# Fitting a helix to a sponge OCEL domain

The chemical problem at this site is that greasy and charged groups sit side by side. On this OCEL domain-containing protein from Amphimedon queenslandica, tyrosines and aliphatic side chains mingle with glutamates and an arginine, so a binder has to cover the nonpolar surface while accommodating the charges. All structures and outcomes here were computed by structure prediction, not measured.

Target: MLVSIEPKQANPSSQYYIDGLDPDQQPYIPIEGNQESYEVYMQYKSYVEQRFKILYEMGQLEQKRIELESELHGEELKSTKSTTSFHRYNSILQKIVN

Starting design: EEEADRRLEKVEERLRNADPNNPAERALLIVDARMVYAMYRFESIYRGRSPKEGSAIARLFARILELQ

The predicted pose of the binder on its target:
Amino acid sequence: MLVSIEPKQANPSSQYYIDGLDPDQQPYIPIEGNQESYEVYMQYKSYVEQRFKILYEMGQLEQKRIELESELHGEELKSTKSTTSFHRYNSILQKIVN
Amino acid sequence: EEEADRRLEKVEERLRNADPNNPAERALLIVDARMVYAMYRFESIYRGRSPKEGSAIARLFARILELQ
Repeated sequence: MLVSIEPKQANPSSQYYIDGLDPDQQPYIPIEGNQESYEVYMQYKSYVEQRFKILYEMGQLEQKRIELESELHGEELKSTKSTTSFHRYNSILQKIVN
Repeated sequence: EEEADRRLEKVEERLRNADPNNPAERALLIVDARMVYAMYRFESIYRGRSPKEGSAIARLFARILELQ
């Protein structure tokens, strides 16, 4: 019988361990027979899962942004070529007017 | 405990300064604040924390509700 069990954070061998969290962010192991401690654990785990979901979605949006930015850069290069010709023409017109 | 207080203050400041036009950043900060709140509840159960710490936790909880 364990008489002096101290509160411990979950470790990788525990069924309460949450993958993806640093060791210092792991929840405490729920106290056997204490329903409140188990409810707090489940609540914490739910928040961690929400956090992972948000981070995943943010990563997907960032990847999409990179892809769109690359496409716009390609179109910008084509436009710059045409713009250079346009600027030369406008430069000549400015000279005539002034 | 001082570390926990620093985490609470940091989260509260981030929530106060969060960009309202970035909903993903706001959602992440709310979840981070809820995780800090839950950890304080856990420590309260294990260590019998005083009502004084409940005041700091009450401020964090009120801030979370305001941002939801």

The 68-residue minibinder began as the running best, meeting the target with its second helix. Edits always refer to binder residues.

## The arginines along the helix

The first candidate combined Arg34 to Ala with Arg41 to Asn. Arg34 had rested on target Tyr47, while Arg41 had touched target Val40 and hydrogen-bonded to Gln43. Predicted affinity was sharply reduced, and the edits were dropped. No reliable pose emerged. The shorter side chains may have lacked the reach, but neither could be blamed alone.

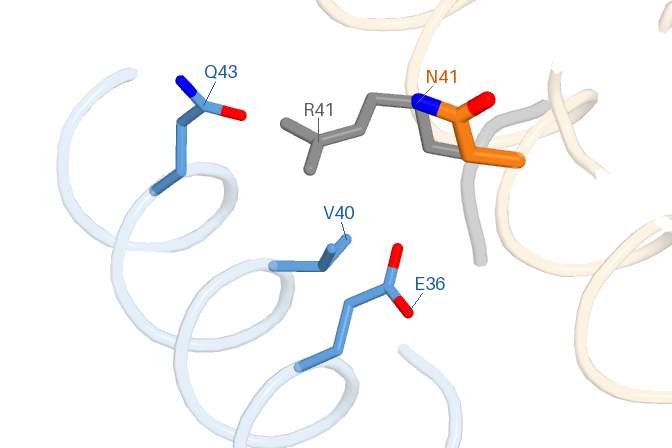
Arg41 to Asn, overlaid on the earlier pose near target Glu36, Val40 and Gln43, with the old side chain gray, the new one orange and target residues blue. The close-ups each come from a single predicted structure, whose polar contacts are dashed; the text counts only contacts that most of the models share.

## The two ends of the contact

Next came Ala24 to Arg and Ile45 to Leu. Ala24 had touched target Met58, and Ile45 target Glu36, Ser37 and Val40. I'd call the pair a big winner for predicted binding, and it became the running best. Arg24 reached target Met58 and Leu61 and formed a salt bridge with Glu57. Leu45 gave up target Val40, while binder Arg41 gained a salt bridge to target Glu36. Wider coverage and charge pairing plausibly both helped.

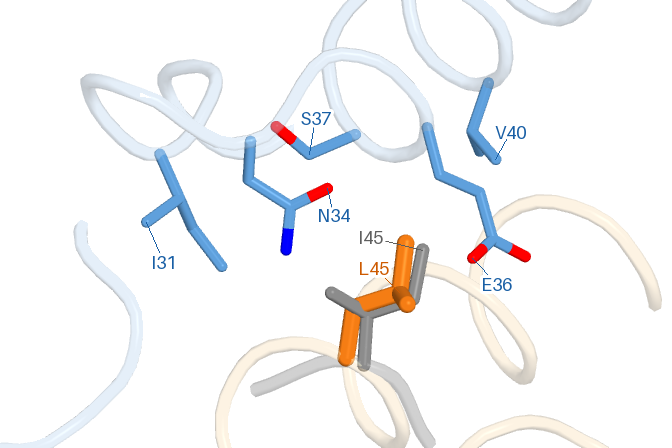
Ile45 to Leu beside target Glu36, Ser37 and Val40.

The third candidate carried Arg24 to Leu, Glu25 to Lys and Tyr46 to Gln. Arg24 had made the contacts just described, and Glu25 had no steady partner. Tyr46 had lain against target Pro7, Tyr28 and Ile31, hydrogen-bonding to the Ile29 backbone. These edits left the modelled hold tighter, and all were kept. Leu24 covered the same target residues without a salt bridge, Lys25 grazed target Met58, and Gln46 preserved the tyrosine's contacts. Apparently neither the charge at 24 nor the ring at 46 was essential.

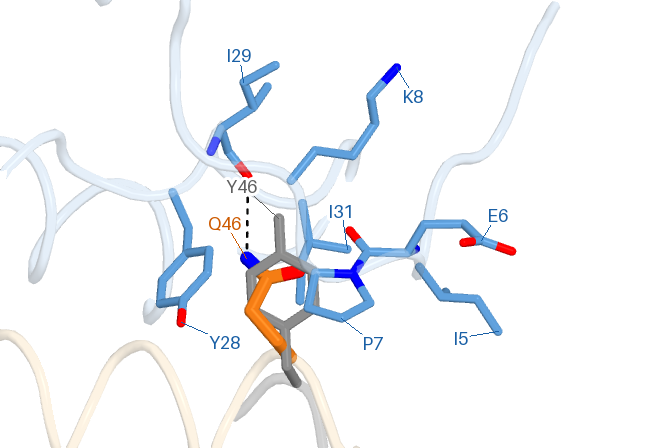
Tyr46 to Gln among target Pro7, Tyr28, Ile29 and Ile31.

## The helix center and the loop-facing end

Ala18 to Val, Val31 to Thr and Leu45 to Ile followed. Ala18 had no steady contact, Val31 had touched target Tyr47, Arg51 and Ile54, and Leu45 target Glu36 and Ser37. This variant was predicted to engage the target less strongly than the running best and was set aside. Val18 stayed clear, Thr31 traded target Ile54 for Gln50, and Ile45 regained Val40. Binder Phe42 lost target Pro27 and Tyr41, and binder Gln46 lost target Tyr28. Either the new hydroxyl or this repacking could have been costly.

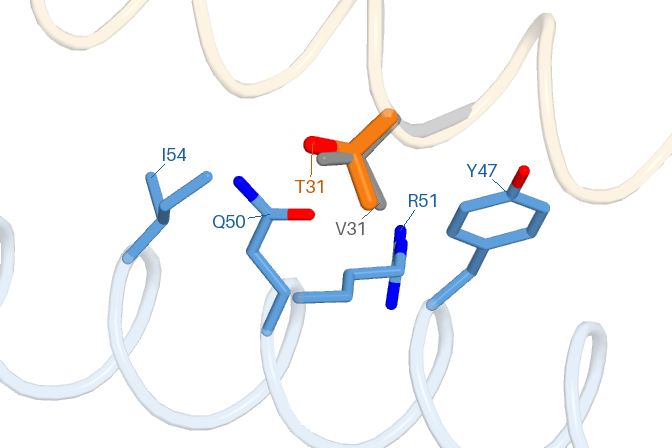
Val31 to Thr near target Tyr47, Gln50, Arg51 and Ile54.

The fifth candidate made Phe42 to Trp, Leu45 to Gln and Gln46 to Phe. Phe42 had nestled among target Pro27, Tyr28, Ser37, Val40 and Tyr41, Leu45 had touched Glu36 and Ser37, and Gln46 had bonded to the Ile29 backbone. Going by the prediction, the trio probably impaired binding severely, and it was discarded. The binder shifted, putting Trp42 on target Arg51, Ile54 and Leu55, Gln45 by Tyr47 and Gln50, and Phe46 loosely near Tyr47. Extra bulk and the lost backbone bond may have unseated it.

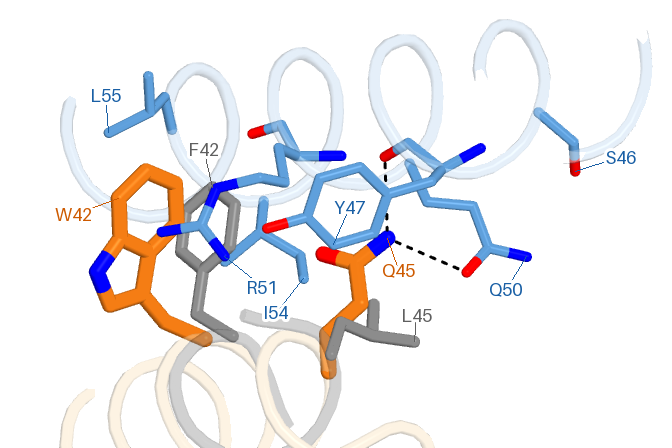
Phe42 to Trp and Leu45 to Gln near target Tyr47, Gln50, Arg51 and Ile54, with the earlier binder overlaid on this candidate's pose.

Then came Arg7 to Lys, Leu45 to Ile and Glu53 to Pro. Of the old residues, only Leu45 had steady target partners, Glu36 and Ser37. Computed affinity was reduced, so the running best stood. Lys7 and Pro53 made no steady contact, Ile45 added target Val40, and binder Phe42 again left target Pro27 and Tyr41, now for Pro7, Ile29 and Ile31. This suggested that a beta-branched residue at 45 disturbed the nearby ring.

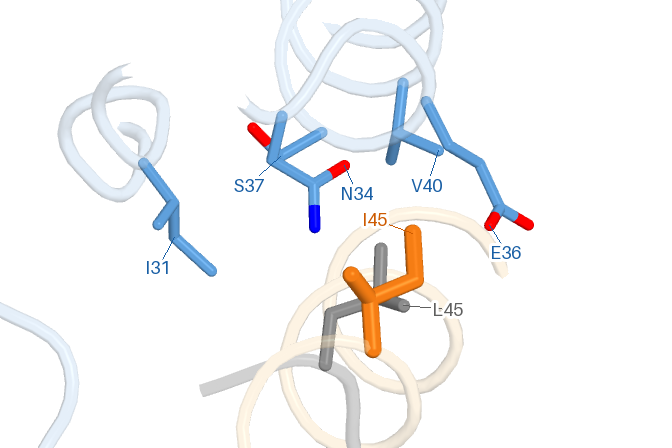
Leu45 to Ile near target Ile31, Glu36, Ser37 and Val40.

The seventh candidate combined Asp32 to Asn, Arg41 to Trp and Phe42 to Tyr. Asp32 and Arg41 had formed salt bridges with target Arg51 and Glu36 respectively, and Phe42 had sat by target Tyr28. I'd call this a heavy loser for predicted binding, and it went no further. Both bridges became hydrogen bonds, while Tyr42 bonded to the backbone of target Ile29. That addition likely could not repay the lost charge pairs.

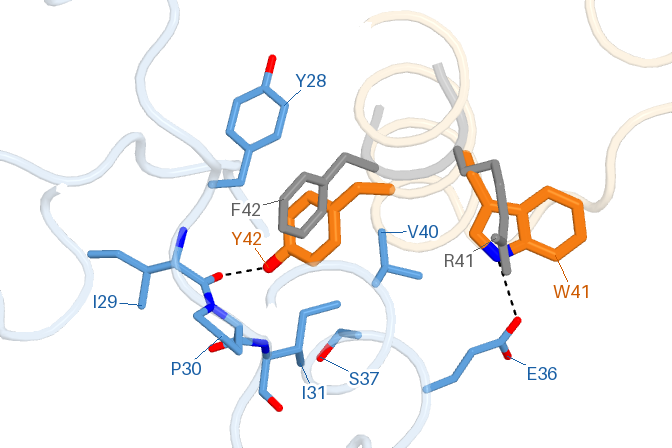
Phe42 to Tyr and Arg41 to Trp near target Tyr28, Ile29, Glu36 and Val40.

Arg41 to Lys, Phe42 to Glu and Gln46 to Met came next, replacing the residues that held target Glu36, the Tyr28 pocket and the Ile29 backbone, respectively. They left the predicted hold much looser and were dropped. The binder docked differently, with Lys41 pairing with target Glu57, Glu42 with Arg51, and Met46 just brushing Tyr47 and Arg51. A carboxylate presumably suited the aromatic pocket poorly, and methionine could not donate glutamine's hydrogen bond.

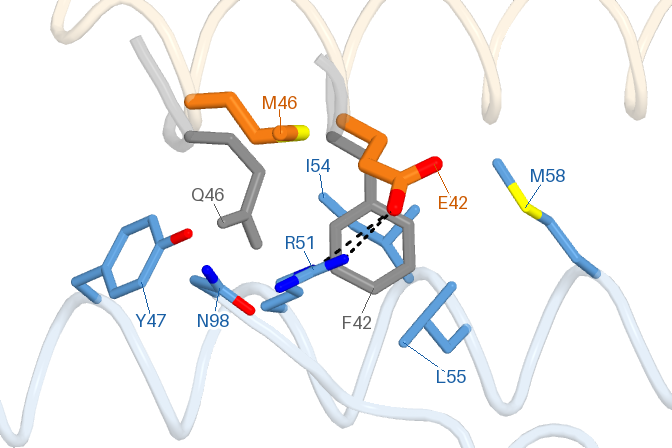
Phe42 to Glu and Gln46 to Met near target Tyr47, Arg51 and Met58, with the earlier binder overlaid on this candidate's pose.

The ninth candidate had just Val31 to Thr and Leu45 to Ile, where valine had touched target Tyr47, Arg51 and Ile54, and leucine Glu36 and Ser37. In the model it engaged the target less strongly than the running best, which stayed. Thr31 again lost target Ile54, Ile45 reached Val40, and binder Phe42 repacked. The fourth candidate's setback thus had not required its edit at 18.

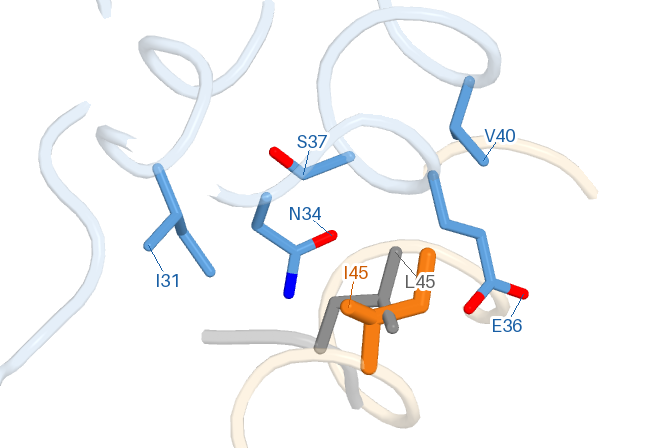
Leu45 to Ile alongside target Glu36, Ser37 and Val40.

## The nonpolar stripe

Met35 to Asp was paired with Leu45 to Lys. Met35 had filled the space among target Tyr44, Tyr47, Val48 and Arg51, and Leu45 had lain on Glu36 and Ser37. On the prediction, these edits probably impaired binding badly, and neither was kept. There was no trustworthy pose. Although each new charge had an opposite one nearby, burying aspartate among tyrosines was likely expensive.

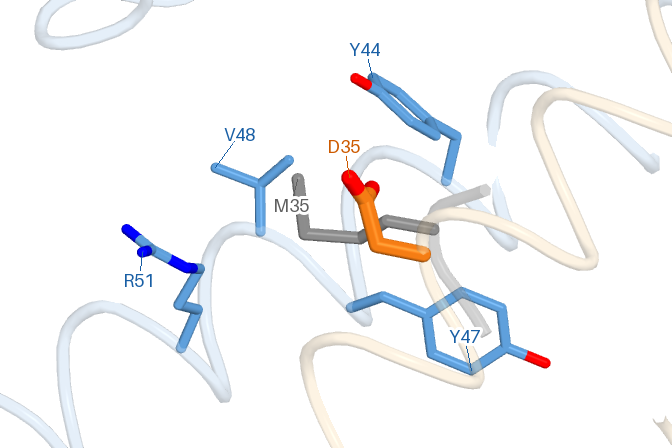
Met35 to Asp, overlaid on the earlier pose among target Tyr44, Tyr47, Val48 and Arg51.

The following candidate carried Val31 to Lys, Met35 to Ala and Arg41 to Ser. Val31 and Met35 had both covered target Tyr47 and Arg51, and Arg41 had bridged to Glu36. Predicted affinity fell steeply, ruling it out. No dependable pose remained. I suspect the combination of a cavity, a lost salt bridge and a positive charge beside target Arg51.

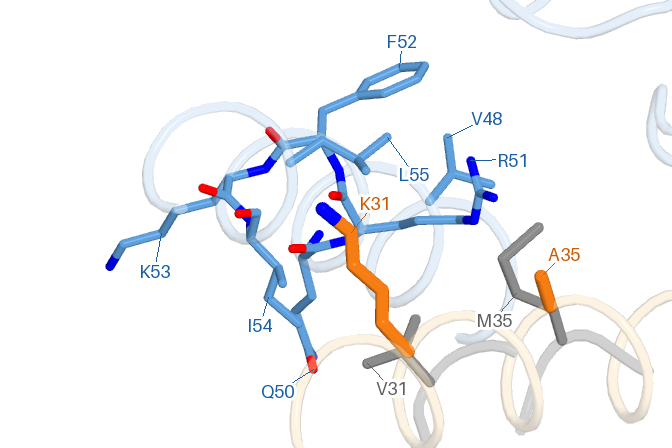
Met35 to Ala and Val31 to Lys, overlaid on the earlier pose near target Val48, Arg51 and Ile54.

Leu24 to Met, Leu28 to Asp and Leu45 to Glu came twelfth. Leu24 had covered target Glu57, Met58 and Leu61, Leu28 had covered Arg51, Ile54, Leu55 and Met58, and Leu45 had touched Glu36 and Ser37. I'd call the set a major loser for modelled binding, and it was abandoned. The complex could not be placed with confidence. Asp28 would have faced a greasy patch, and Glu45 may have repelled target Glu36.

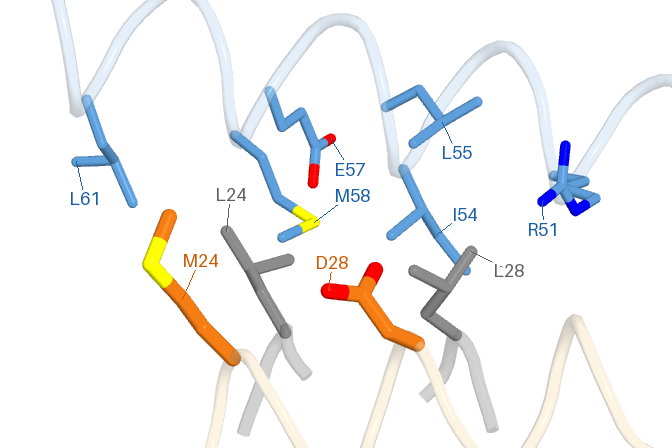
Leu28 to Asp and Leu24 to Met, overlaid on the earlier pose near target Ile54, Leu55, Met58 and Leu61.

## The aromatic pocket and the rim

Next were Val11 to Ile, Phe42 to Ala and Leu45 to Ile. Val11 had no steady contact, Phe42 had occupied the pocket by target Tyr28 and Tyr41, and Leu45 had touched Glu36 and Ser37. The edits left the predicted hold tighter, making a new running best. Ile11 stayed off the target, Ala42 only skimmed target Tyr28 and Val40, and Ile45 regained Val40. The contacts did not explain the gain. Perhaps Ile45 fitted better without the neighboring ring, or Ile11 helped internally.

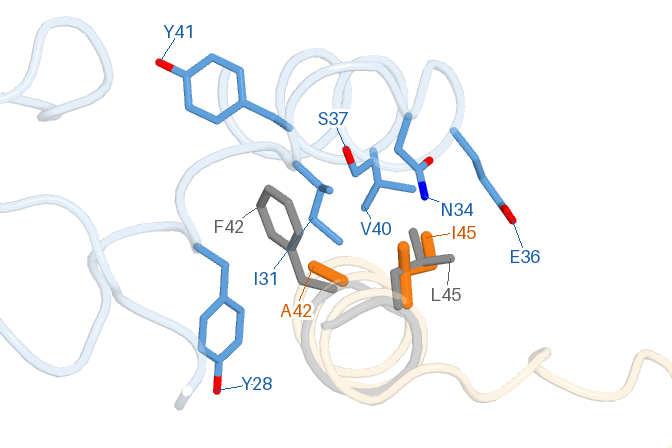
Leu45 to Ile and Phe42 to Ala near target Tyr28, Glu36, Val40 and Tyr41.

The fourteenth candidate made Leu24 to Glu, Ala42 to Phe and Gln46 to Tyr. Leu24 had covered target Glu57, Met58 and Leu61, Ala42 had made little contact, and Gln46 had bonded to target Ile29. It was predicted to engage the target far less strongly than the running best and was rejected. Phe42 refilled the pocket and Tyr46 kept the backbone bond, but Glu24 sat close to target Glu57. Repulsion was a likely contributor, though the rings could have shared the blame.

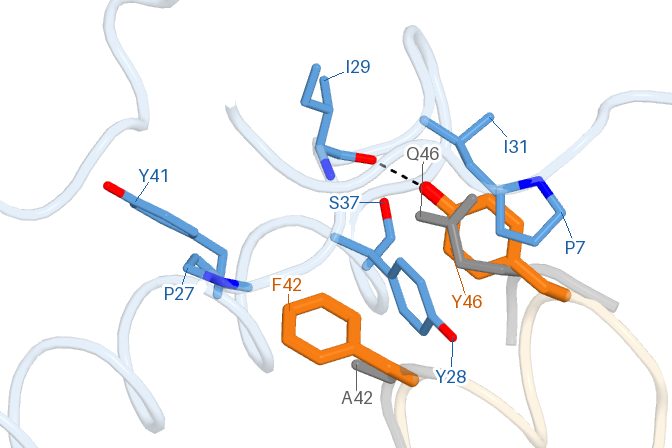
Gln46 to Tyr and Ala42 to Phe near target Pro7, Tyr28, Ile29 and Tyr41.

Met39 to Phe then accompanied Arg47 to Lys. Met39 had touched target Tyr28 and Tyr44, while binder Arg47 had rested on target Pro7 and formed a salt bridge with Glu6. By the prediction, the pair probably impaired binding, so it was not adopted. Phe39 kept the same partners, whereas Lys47 lost the bridge and scarcely reached target Pro7. Keeping the positive charge was apparently not enough.

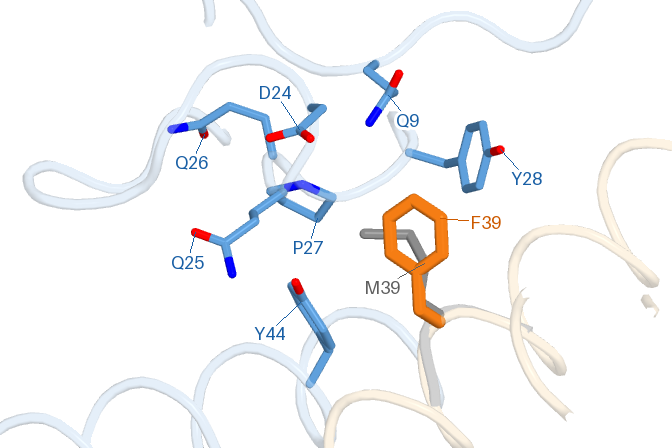
Met39 to Phe beside target Tyr28 and Tyr44.

Another candidate combined Leu28 to Pro, Asp32 to Ala and Arg47 to Tyr. Leu28 had covered the patch around target Leu55, and Asp32 and Arg47 had bridged to target Arg51 and Glu6. Modelled affinity was greatly reduced, and the running best stayed. Both bridges vanished, and Pro28 retained only target Ile54 and Met58. Proline may also have strained the helix.

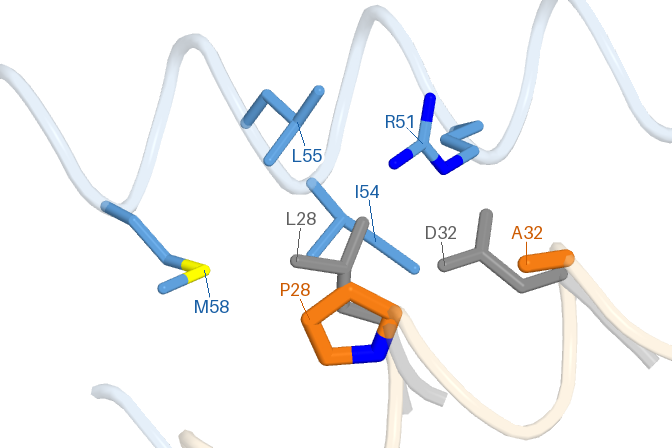
Leu28 to Pro and Asp32 to Ala near target Arg51, Ile54, Leu55 and Met58.

Leu24 to Tyr, Arg41 to Leu and Arg47 to Pro replaced the leucine on target Met58 and the arginines paired with target Glu36 and Glu6. I'd call this a big loser for predicted binding, and it was not retained. No credible pose formed, plausibly because both salt bridges were removed together.

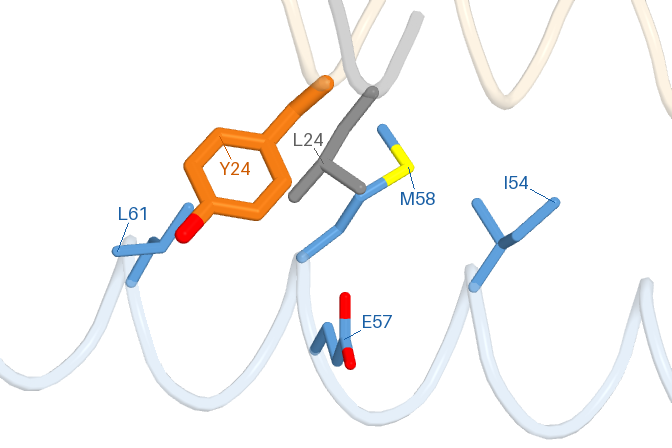
Leu24 to Tyr, overlaid on the earlier pose near target Ile54, Glu57, Met58 and Leu61.

## The interface as a whole

The thirteenth candidate was the overall best, with a confidently modelled interface and far better predicted binding than the start. It carried Val11 to Ile, Ala24 to Leu, Glu25 to Lys, Phe42 to Ala and Tyr46 to Gln, with position 45 back at isoleucine.

Final design: EEEADRRLEKIEERLRNADPNNPLKRALLIVDARMVYAMYRAESIQRGRSPKEGSAIARLFARILELQ

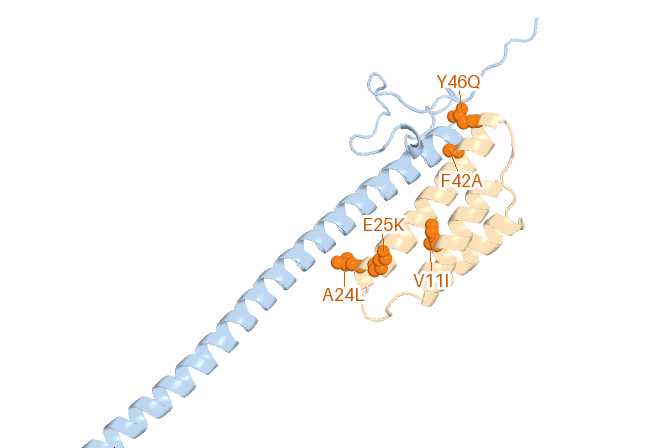
The final complex, with the target pale blue, the binder pale orange and side chains that differ from the start as orange spheres.

The predictions favored a nonpolar stripe of binder Leu24, Leu28, Val31, Met35 and Met39, running from target Leu61 and Met58 past Tyr47 and Tyr44 to Tyr28. Around it, they favored three salt bridges: binder Asp32 to target Arg51, Arg41 to Glu36, and Arg47 to Glu6. At the loop-facing end, they favored a hydrogen-bond donor at 46 for the target Ile29 backbone and an aliphatic residue at 45, with leucine beside Phe42 or isoleucine beside Ala42.

Since edits always came in groups, these preferences are inferences. The predictions argued against charges at 28, 31 or 35, acids facing target Glu57 or Glu36, proline in the binding helix, replacing the salt-bridging residues, and anything larger than phenylalanine at 42.